Client: How does the starting design sit on its target, a NAC domain-containing protein from seed plants?

Target: MDQVSLQPGFRFHPTDEELVSYYLKRKVRGQRFDFNAISEIDLYKFEPRDLPGKSCLQSRDLEWYFFNPKDRKYPNGSRTNRSTKDGYWKTTGKDRPVCSASQTVGMKKTLVYHTGRAPRGERTNWVMHEYRLEGKDLKMSNPAQVISII

Starting minibinder: EIREFLVEFLDDDDDGRGRRRYKYRIQYRIVKRGGKKVFRFYLFPEDGDEPLLPLEYNDPLNSPEDIERAVKNFIKTLRKFLPRLELISLREQ

Structure prediction before any mutation:
């Protein structure tokens, strides 16, 4: 898969609101993207070090974005163990609301990758922000989430 | 400051429909981050407020020539996503 390389000086760095209100909302509605900046992958089947090469954007900013399809068993994102083959993602802090026009439109979760077996894994510098839609509209849409990895 | 450009493309690989003209609005805005100016470029459909591609631009835009170059480079980036787009016109509004 060929990665798109942005022109010098440009970075794909959407705001939290843009990720939720435009990208994730459009994705769950089944709408197309003419300018695909966010790849779809099954995130937890890969180690963080493998994720940069799977992005549709080539990035010098060490930031990558993915859509992660949700398992139908866990449609509200209540999965508590985000394990990969060599480690796991651990939540850090409480979820934070994402707002648009003074209305909560989604939630943002921050996680840090640890190598080894929980709970004694070694913390790494990989940080994930996991975004989900929030509110009563969630019940009427296919669940999905957008992930930013730093 | 908000500046806006009307851009028109021709796409000649439209299946059986003939050639199509696509109009977009390119808008850039100045945002402060950590005390530095950062420019955000947005692509909008001609008749809408939903951004299709937001990009951040971190190099200085100190002159009209810098801005013109950045807009042209933003257009080159759009063509990397949709390589068959042919630029027809670009004008500031």
């Amino acid at each position: 898969m060929d990665q798109v390389s942005l022109q010098p000086g440009f970075r794909f760095h959407p705001t939290d609101e843009e990720l939720v209100s435009y990208y994730l909302k459009r994705k769950v509605r089944g709408q197309r993207f003419d300018f695909n900046a966010i790849s779809e992958i099954d995130l937890y089947k890969f180690e963080p070090r493998d994720l940069p090469g799977k992005s549709c954007l080539q990035s010098r900013d060490l930031e990558w974005y993915f859509f992660n399809p949700k398992d139908r068993k866990y449609p509200n994102g209540s999965r508590t163990n985000r394990s990969t083959k060599d480690g796991y993602w651990k939540t850090t802090g409480k979820d934070r609301p994402v707002c648009s026009a003074s209305q909560t439109v989604g939630m943002k979760k921050t996680l840090v990758y640890h190598t080894g077996r929980a709970p004694r894994g070694e913390r790494t510098n990989w940080v994930m922000h996991e975004y989900r839609l929030e509110g009563k509209d969630l019940k009427m849409s296919n669940p999905a989430q957008v992930i930013s990895i730093i | 400051e908000i500046r806006e450009f009307l851009v028109e493309f021709l796409d000649d690989d439209d299946d059986g429909r003939g050639r199509r003209r696509y109009k977009y609005r390119i808008q850039y805005r100045i945002v402060k981050r950590g005390g530095k100016k950062v420019f955000r470029f947005y692509l909008f459909p001609e008749d809408g407020d939903e951004p299709l591609l937001p990009l951040e631009y971190n190099d200085p835009l100190n002159s009209p020539e810098d801005i013109e170059r950045a807009v042209k480079n933003f257009i080159k980036t759009l063509r990397k996503f949709l390589p068959r787009l042919e630029l027809i016109s670009l004008r500031e509004q």

Consultant: The binder's fourth strand runs along a target loop, with backbone hydrogen bonds from Glu56 to target Arg11 and from Asn58 to target Gly9. Hydrophobic binder residues surround target Phe10 and Phe35, while the binder's first helix meets the target's N-terminal stretch. Binder Arg40 and Glu50 form salt bridges with target Glu18 and Arg26, respectively. Every structure here, and every gain, loss or tie, is computed rather than measured.

Client: Each step mutates the binder from the baseline, the best design so far. Is Glu56Arg with Ala70Leu and Phe74Trp a downgrade?

Consultant: Yes, a large predicted downgrade. Originally, Glu56 lies against target Arg11 and His13, Phe74 rests on target Phe10, and Ala70 just grazes that ring. The variant cannot be placed reliably, so charge repulsion and crowding are only possible explanations.

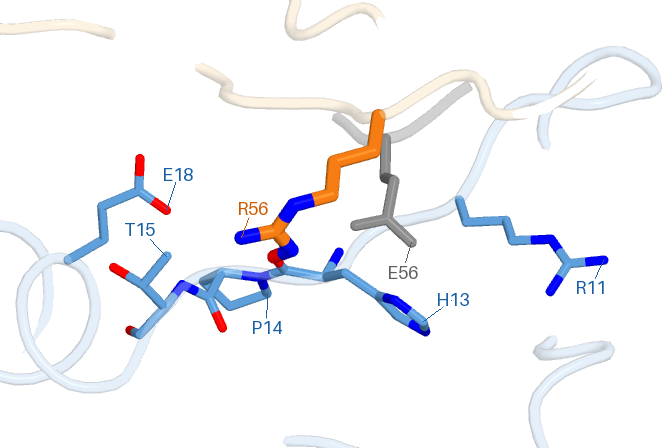
Glu56Arg is shown near target Arg11, His13 and Glu18, with the old side chain gray, the new one orange and target residues blue. Only one of the repeated predictions is pictured each time, with dashes for its possible hydrogen bonds; a bond that most other predictions lack is treated as absent in the text.

Client: Summarise the consequence of Glu56Lys with Lys76Arg.

Consultant: Greatly reduced binding is predicted. Lys56 keeps the backbone bond to target Arg11 but no longer nestles against that residue, while helix position 76 still meets target Gln7. A positive side chain plausibly suits Arg11 poorly.

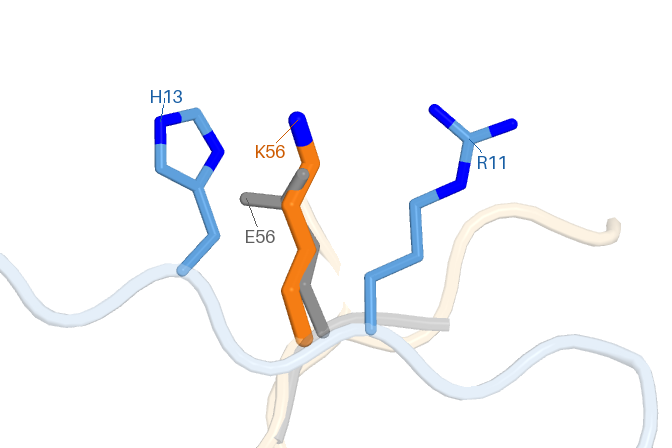
Glu56Lys is shown with target Arg11 and His13.

Client: Does Phe41Ile with Lys80Glu lose or gain affinity?

Consultant: It loses a great deal of predicted affinity. In the third strand, Ile41 still touches target Phe10, though without an aromatic ring. In the helix, Glu80 gives up lysine's hydrogen bond to the backbone of target Ser5 and only skims the area. Either change could be costly.

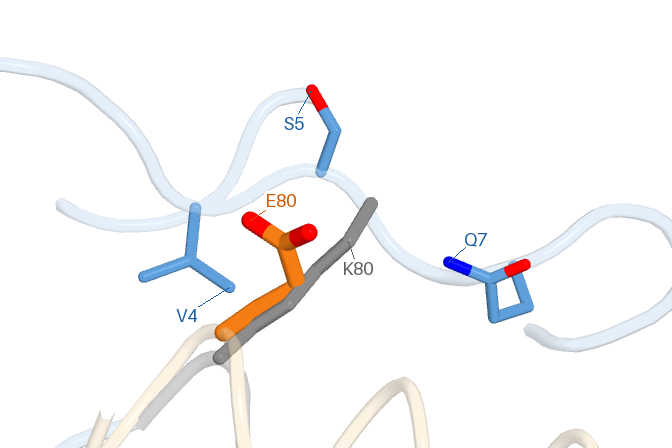
Lys80Glu is shown with target Val4, Ser5 and Gln7.

Client: What is the expected outcome of Leu52Phe with Phe81Met?

Consultant: Likely impaired relative to the baseline. Phe52, in the fourth strand, keeps target Phe35 and adds Tyr22. Met81, in the helix, keeps target Val4 and Phe35 and reaches Ala37, but loses Leu6, Asn36 and Leu57. A flexible chain may fill this hydrophobic patch less well than a ring.

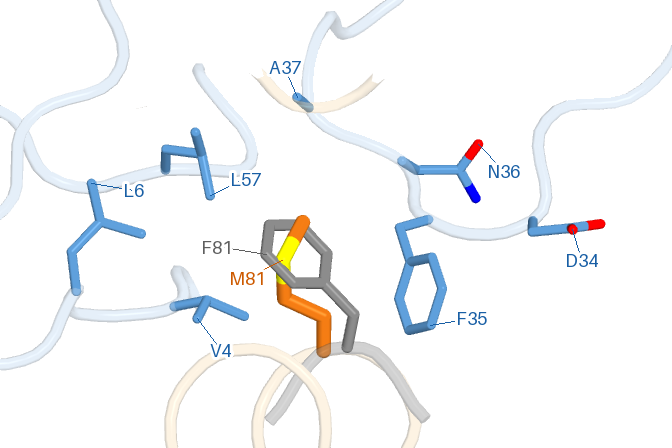
Phe81Met is shown with target residues including Val4, Leu6, Phe35 and Leu57.

Client: Should Leu43Ile with Glu56Lys count as a downgrade?

Consultant: Yes, a steep one in the predictions. Ile43 preserves the third strand's contact with target Phe35. Lys56 retains its backbone bond but puts positive charge close to target Arg11, which suggests repulsion.

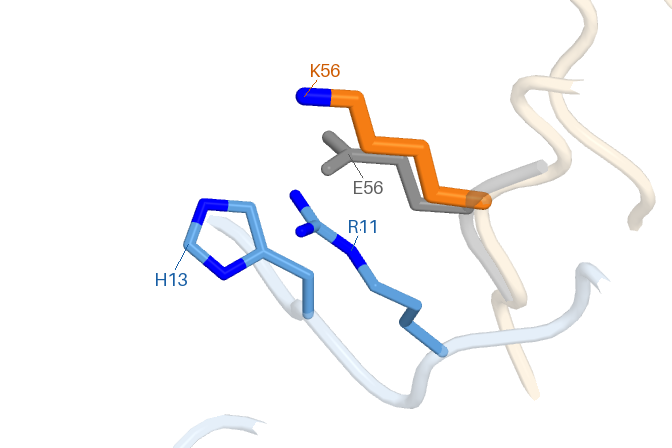
Glu56Lys is shown beside target Arg11 and His13.

Client: What do Leu53Gln and Phe81Trp do to binding?

Consultant: Modelled binding falls sharply. Trp81 keeps phenylalanine's partners, adds target Ala37 and hydrogen-bonds to the backbone of target Asn36. Gln53, in the fourth strand, still meets target Phe35. The contacts offer no clear explanation, though a polar amide may be a poor substitute for leucine there.

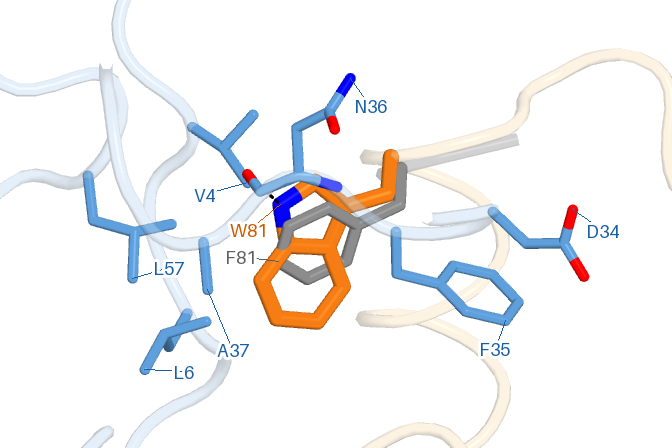
Phe81Trp is shown with target Leu6, Phe35, Asn36 and Ala37, among others.

Client: Is affinity gained or lost with Glu56Ser and Phe81Leu?

Consultant: Lost, by a wide computed margin. Ser56 keeps only its backbone bond to target Arg11, shedding the side-chain packing there and at His13. Leu81 holds target Val4 and Phe35 but no longer reaches Leu6, Asn36 or Leu57. Both smaller side chains cover less surface, which probably matters.

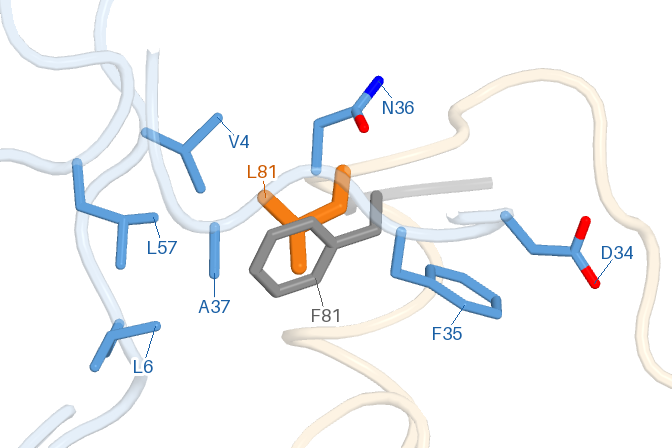
Phe81Leu is shown with target residues including Val4, Leu6, Phe35 and Asn36.

Client: Report the expected outcome of Glu56Lys with Asp59Gln.

Consultant: Likely weaker than the baseline. Loop residue Gln59 settles against target Gly9, which aspartate hardly reaches, but Lys56 again loses its packing against target Arg11. Lysine here fares poorly with different companions, making it the likely culprit, although it is never tested alone.

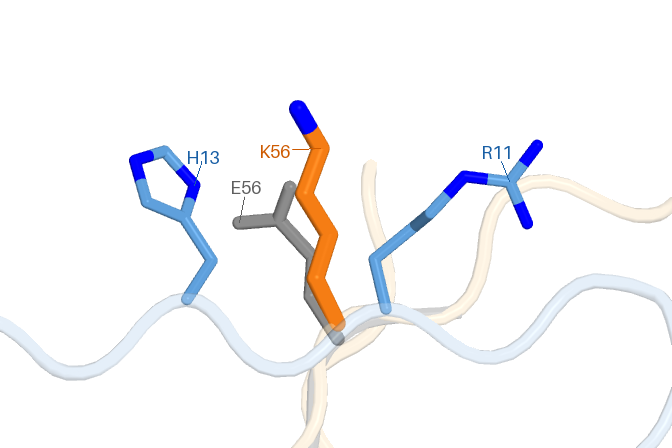
Glu56Lys is shown alongside target Arg11 and His13.

Client: Would Arg40Pro with Leu78Trp be a downgrade?

Consultant: Yes, a severe one by prediction. Pro40 forfeits arginine's salt bridge to target Glu18 and hydrogen bond to the target His13 backbone. Proline also lacks a backbone NH, so it may disturb the third strand. In the helix, Trp78 still touches target Phe35, but binder Phe81 loses target Leu6.

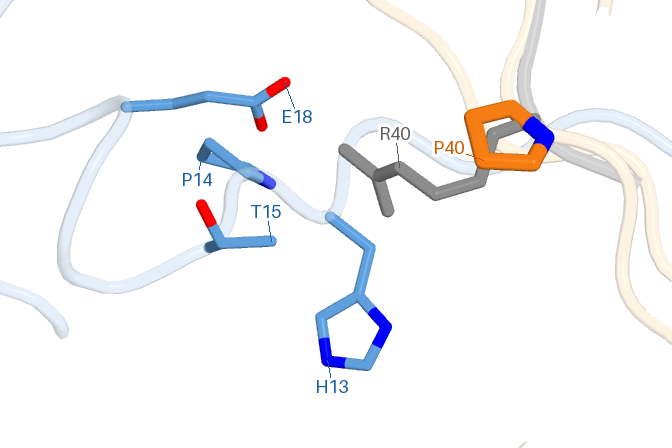
Arg40Pro is shown with target His13, Pro14, Thr15 and Glu18.

Client: Summarise the effect of Pro54Ile, Glu56Asn and Lys80Leu.

Consultant: Predicted binding is essentially unaltered, so the baseline stays. Like proline, Ile54 in the fourth strand touches target Glu18, but it adds Tyr22 and replaces packing against Tyr23 with a backbone hydrogen bond to it. Asn56 keeps only the backbone bond to target Arg11, and Leu80 trades the bond to target Ser5 for contact with Val4. Gains and losses may cancel.

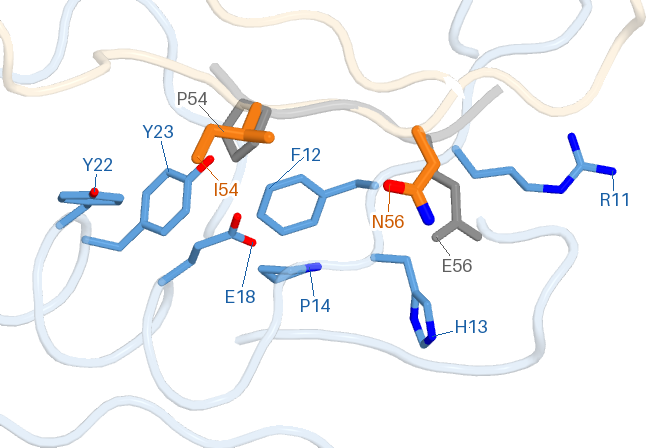
Pro54Ile and Glu56Asn are shown with target Arg11, His13, Glu18, Tyr22 and Tyr23.

Client: Does the variant with Glu50Lys, Leu55Val and Asn73Tyr gain or lose affinity?

Consultant: It loses heavily in the modelling. Loop residue Lys50 abandons target Tyr22 and the salt bridge to Arg26, as a charge reversal might. The shorter Val55 keeps target Phe10 but swaps Phe12 for Arg11. In the helix, Tyr73 keeps target Gln7 and adds Phe10, apparently without compensating.

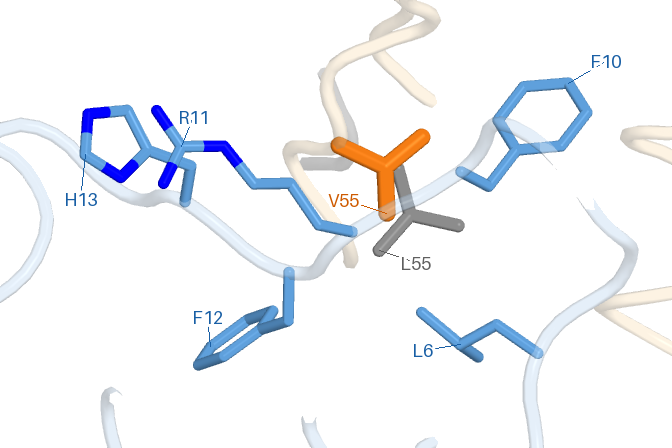
Leu55Val is shown with target Phe10, Arg11 and Phe12.

Client: What should I expect from Leu53Trp, Ala70Leu and Thr77Ser?

Consultant: Binding is likely much impaired. Trp53 spreads beyond target Phe35 to Leu6, Phe12 and Ala37, and Leu70 reaches target Phe10. In the helix, Ser77 keeps the hydrogen bond to the target Gln7 backbone but loses Leu6. Binder Phe81 also loses target Leu6 and Phe35, so the tryptophan may be displacing a useful neighbour.

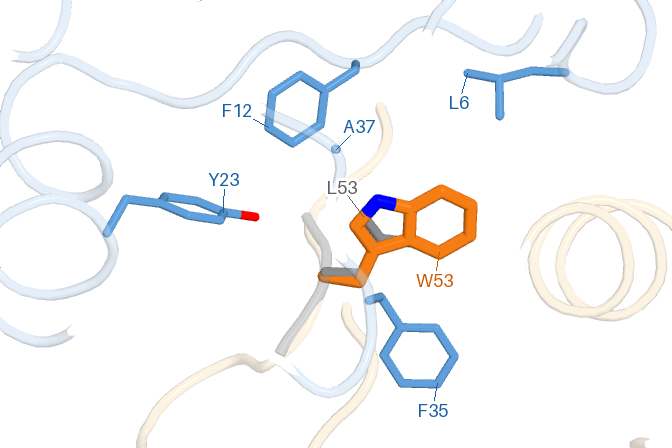
Leu53Trp is shown with target Leu6, Phe12, Phe35 and Ala37.

Client: Do Leu53Met, Lys80His and Leu82Tyr amount to a downgrade?

Consultant: Yes, a major predicted downgrade. Met53 still meets target Phe35, while His80 exchanges the bond to target Ser5 for contact with Val4. Loop residue Tyr82 shifts from the target's Phe35 to Phe33 and hydrogen-bonds to the backbone of Asp34 and Phe35. Binder Leu43 and Leu78 also leave Phe35, suggesting that the hydrophobic cluster comes apart.

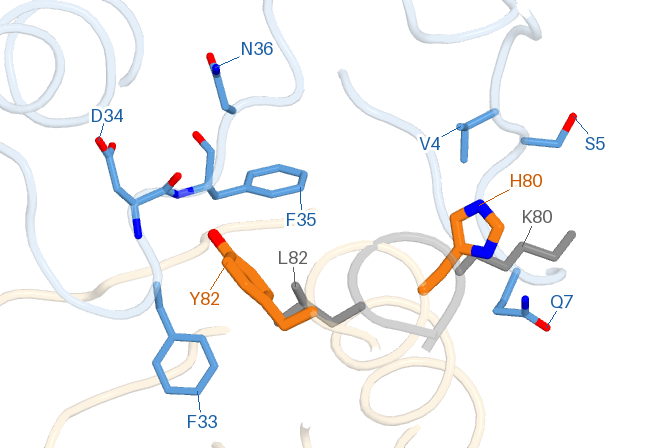
Leu82Tyr and Lys80His are shown with target Val4, Ser5, Phe33, Asp34 and Phe35.

Client: What is the consequence of Pro45Glu with Thr77Asn?

Consultant: Enhanced binding is predicted, and both mutations enter the baseline. Asn77 keeps threonine's contact with target Leu6 and hydrogen bond to the Gln7 backbone, and now also lies snugly against Gln7. Binder Leu53 and Pro54 pick up target Phe12. Position 45 has no lasting target contact before or after, but removing a strand proline could help indirectly, so the credit cannot be assigned.

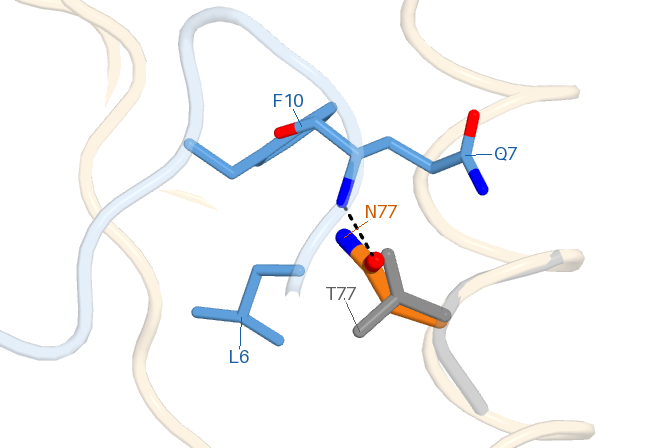
Thr77Asn is shown with target Leu6, Gln7 and Phe10.

Client: Against that baseline, do Pro54Ile, Tyr57Asn and Ala70Ile lose or gain affinity?

Consultant: They gain predicted affinity and are carried forward. Ile54 loses target Phe12 but again reaches Tyr22 and forms a backbone hydrogen bond to Tyr23, plausibly using the NH that proline lacks. Asn57 keeps tyrosine's contacts with target Gly9 and Phe10 and adds a hydrogen bond to the Gly9 backbone. Ile70, like alanine, only brushes target Phe10. Meanwhile, binder Glu50 switches its salt bridge from target Arg26 to Arg29, and binder Arg40 loses its bond to target His13. No single mutation can claim the gain.

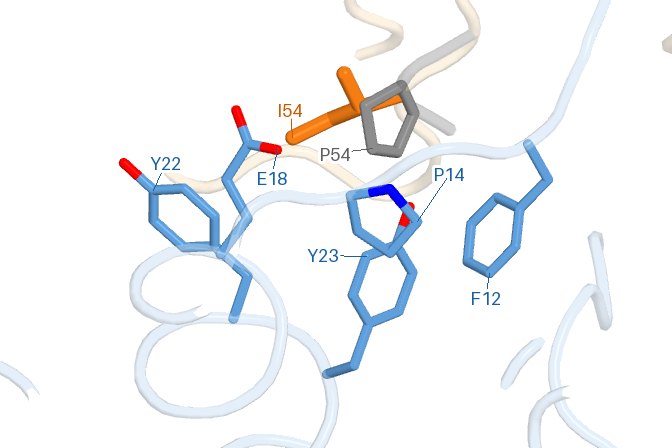
Pro54Ile is shown with target Phe12, Glu18, Tyr22 and Tyr23.

Client: Which design is best overall?

Consultant: The one combining Pro45Glu, Pro54Ile, Tyr57Asn, Ala70Ile and Thr77Asn. It is predicted to bind better than the start, with a confidently modelled interface.

Final design: EIREFLVEFLDDDDDGRGRRRYKYRIQYRIVKRGGKKVFRFYLFEEDGDEPLLILENNDPLNSPEDIERIVKNFIKNLRKFLPRLELISLREQ

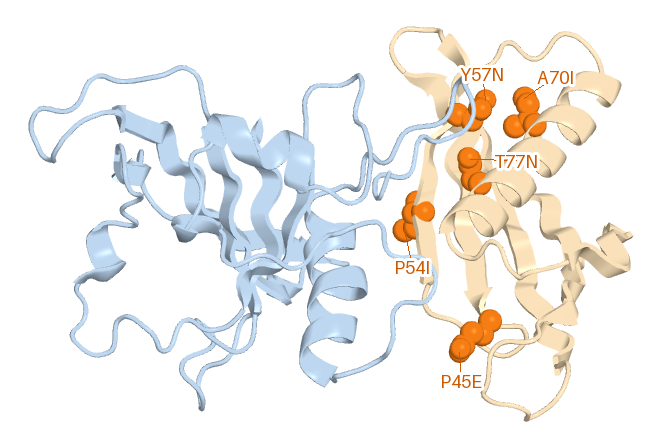
The whole final complex is shown with the target pale blue, the binder pale orange and the side chains that differ from the start as orange spheres.

Client: What does this target want from a binder?

Consultant: The predictions favor a strand that bonds to the backbone of target Gly9 and Arg11, with hydrophobic cover nearby. Binder Phe41, Leu55 and Phe74 enclose target Phe10, leucines at 43, 53, 78 and 82 surround target Phe35, and binder Phe81 spans the patch from target Val4 and Leu6 to Phe35 and Leu57.

Around that core, they favor complementary charges: binder Arg40 for target Glu18, Glu50 for target Arg26 or Arg29, and Glu56 for target Arg11, a salt bridge in the final design. Asparagines at binder positions 57 and 77, along with Lys80, supply hydrogen bonds to the target backbone, and Ile54 offers packing plus a backbone bond to target Tyr23.

They disfavor positive charge at binder positions 50 and 56, negative charge at 80, proline at 40, replacing Phe81 or Leu53, and bulky aromatics in place of the leucines around target Phe35. Extra contacts alone do not ensure a better prediction. Since every step combines mutations, each preference for an individual residue remains an inference.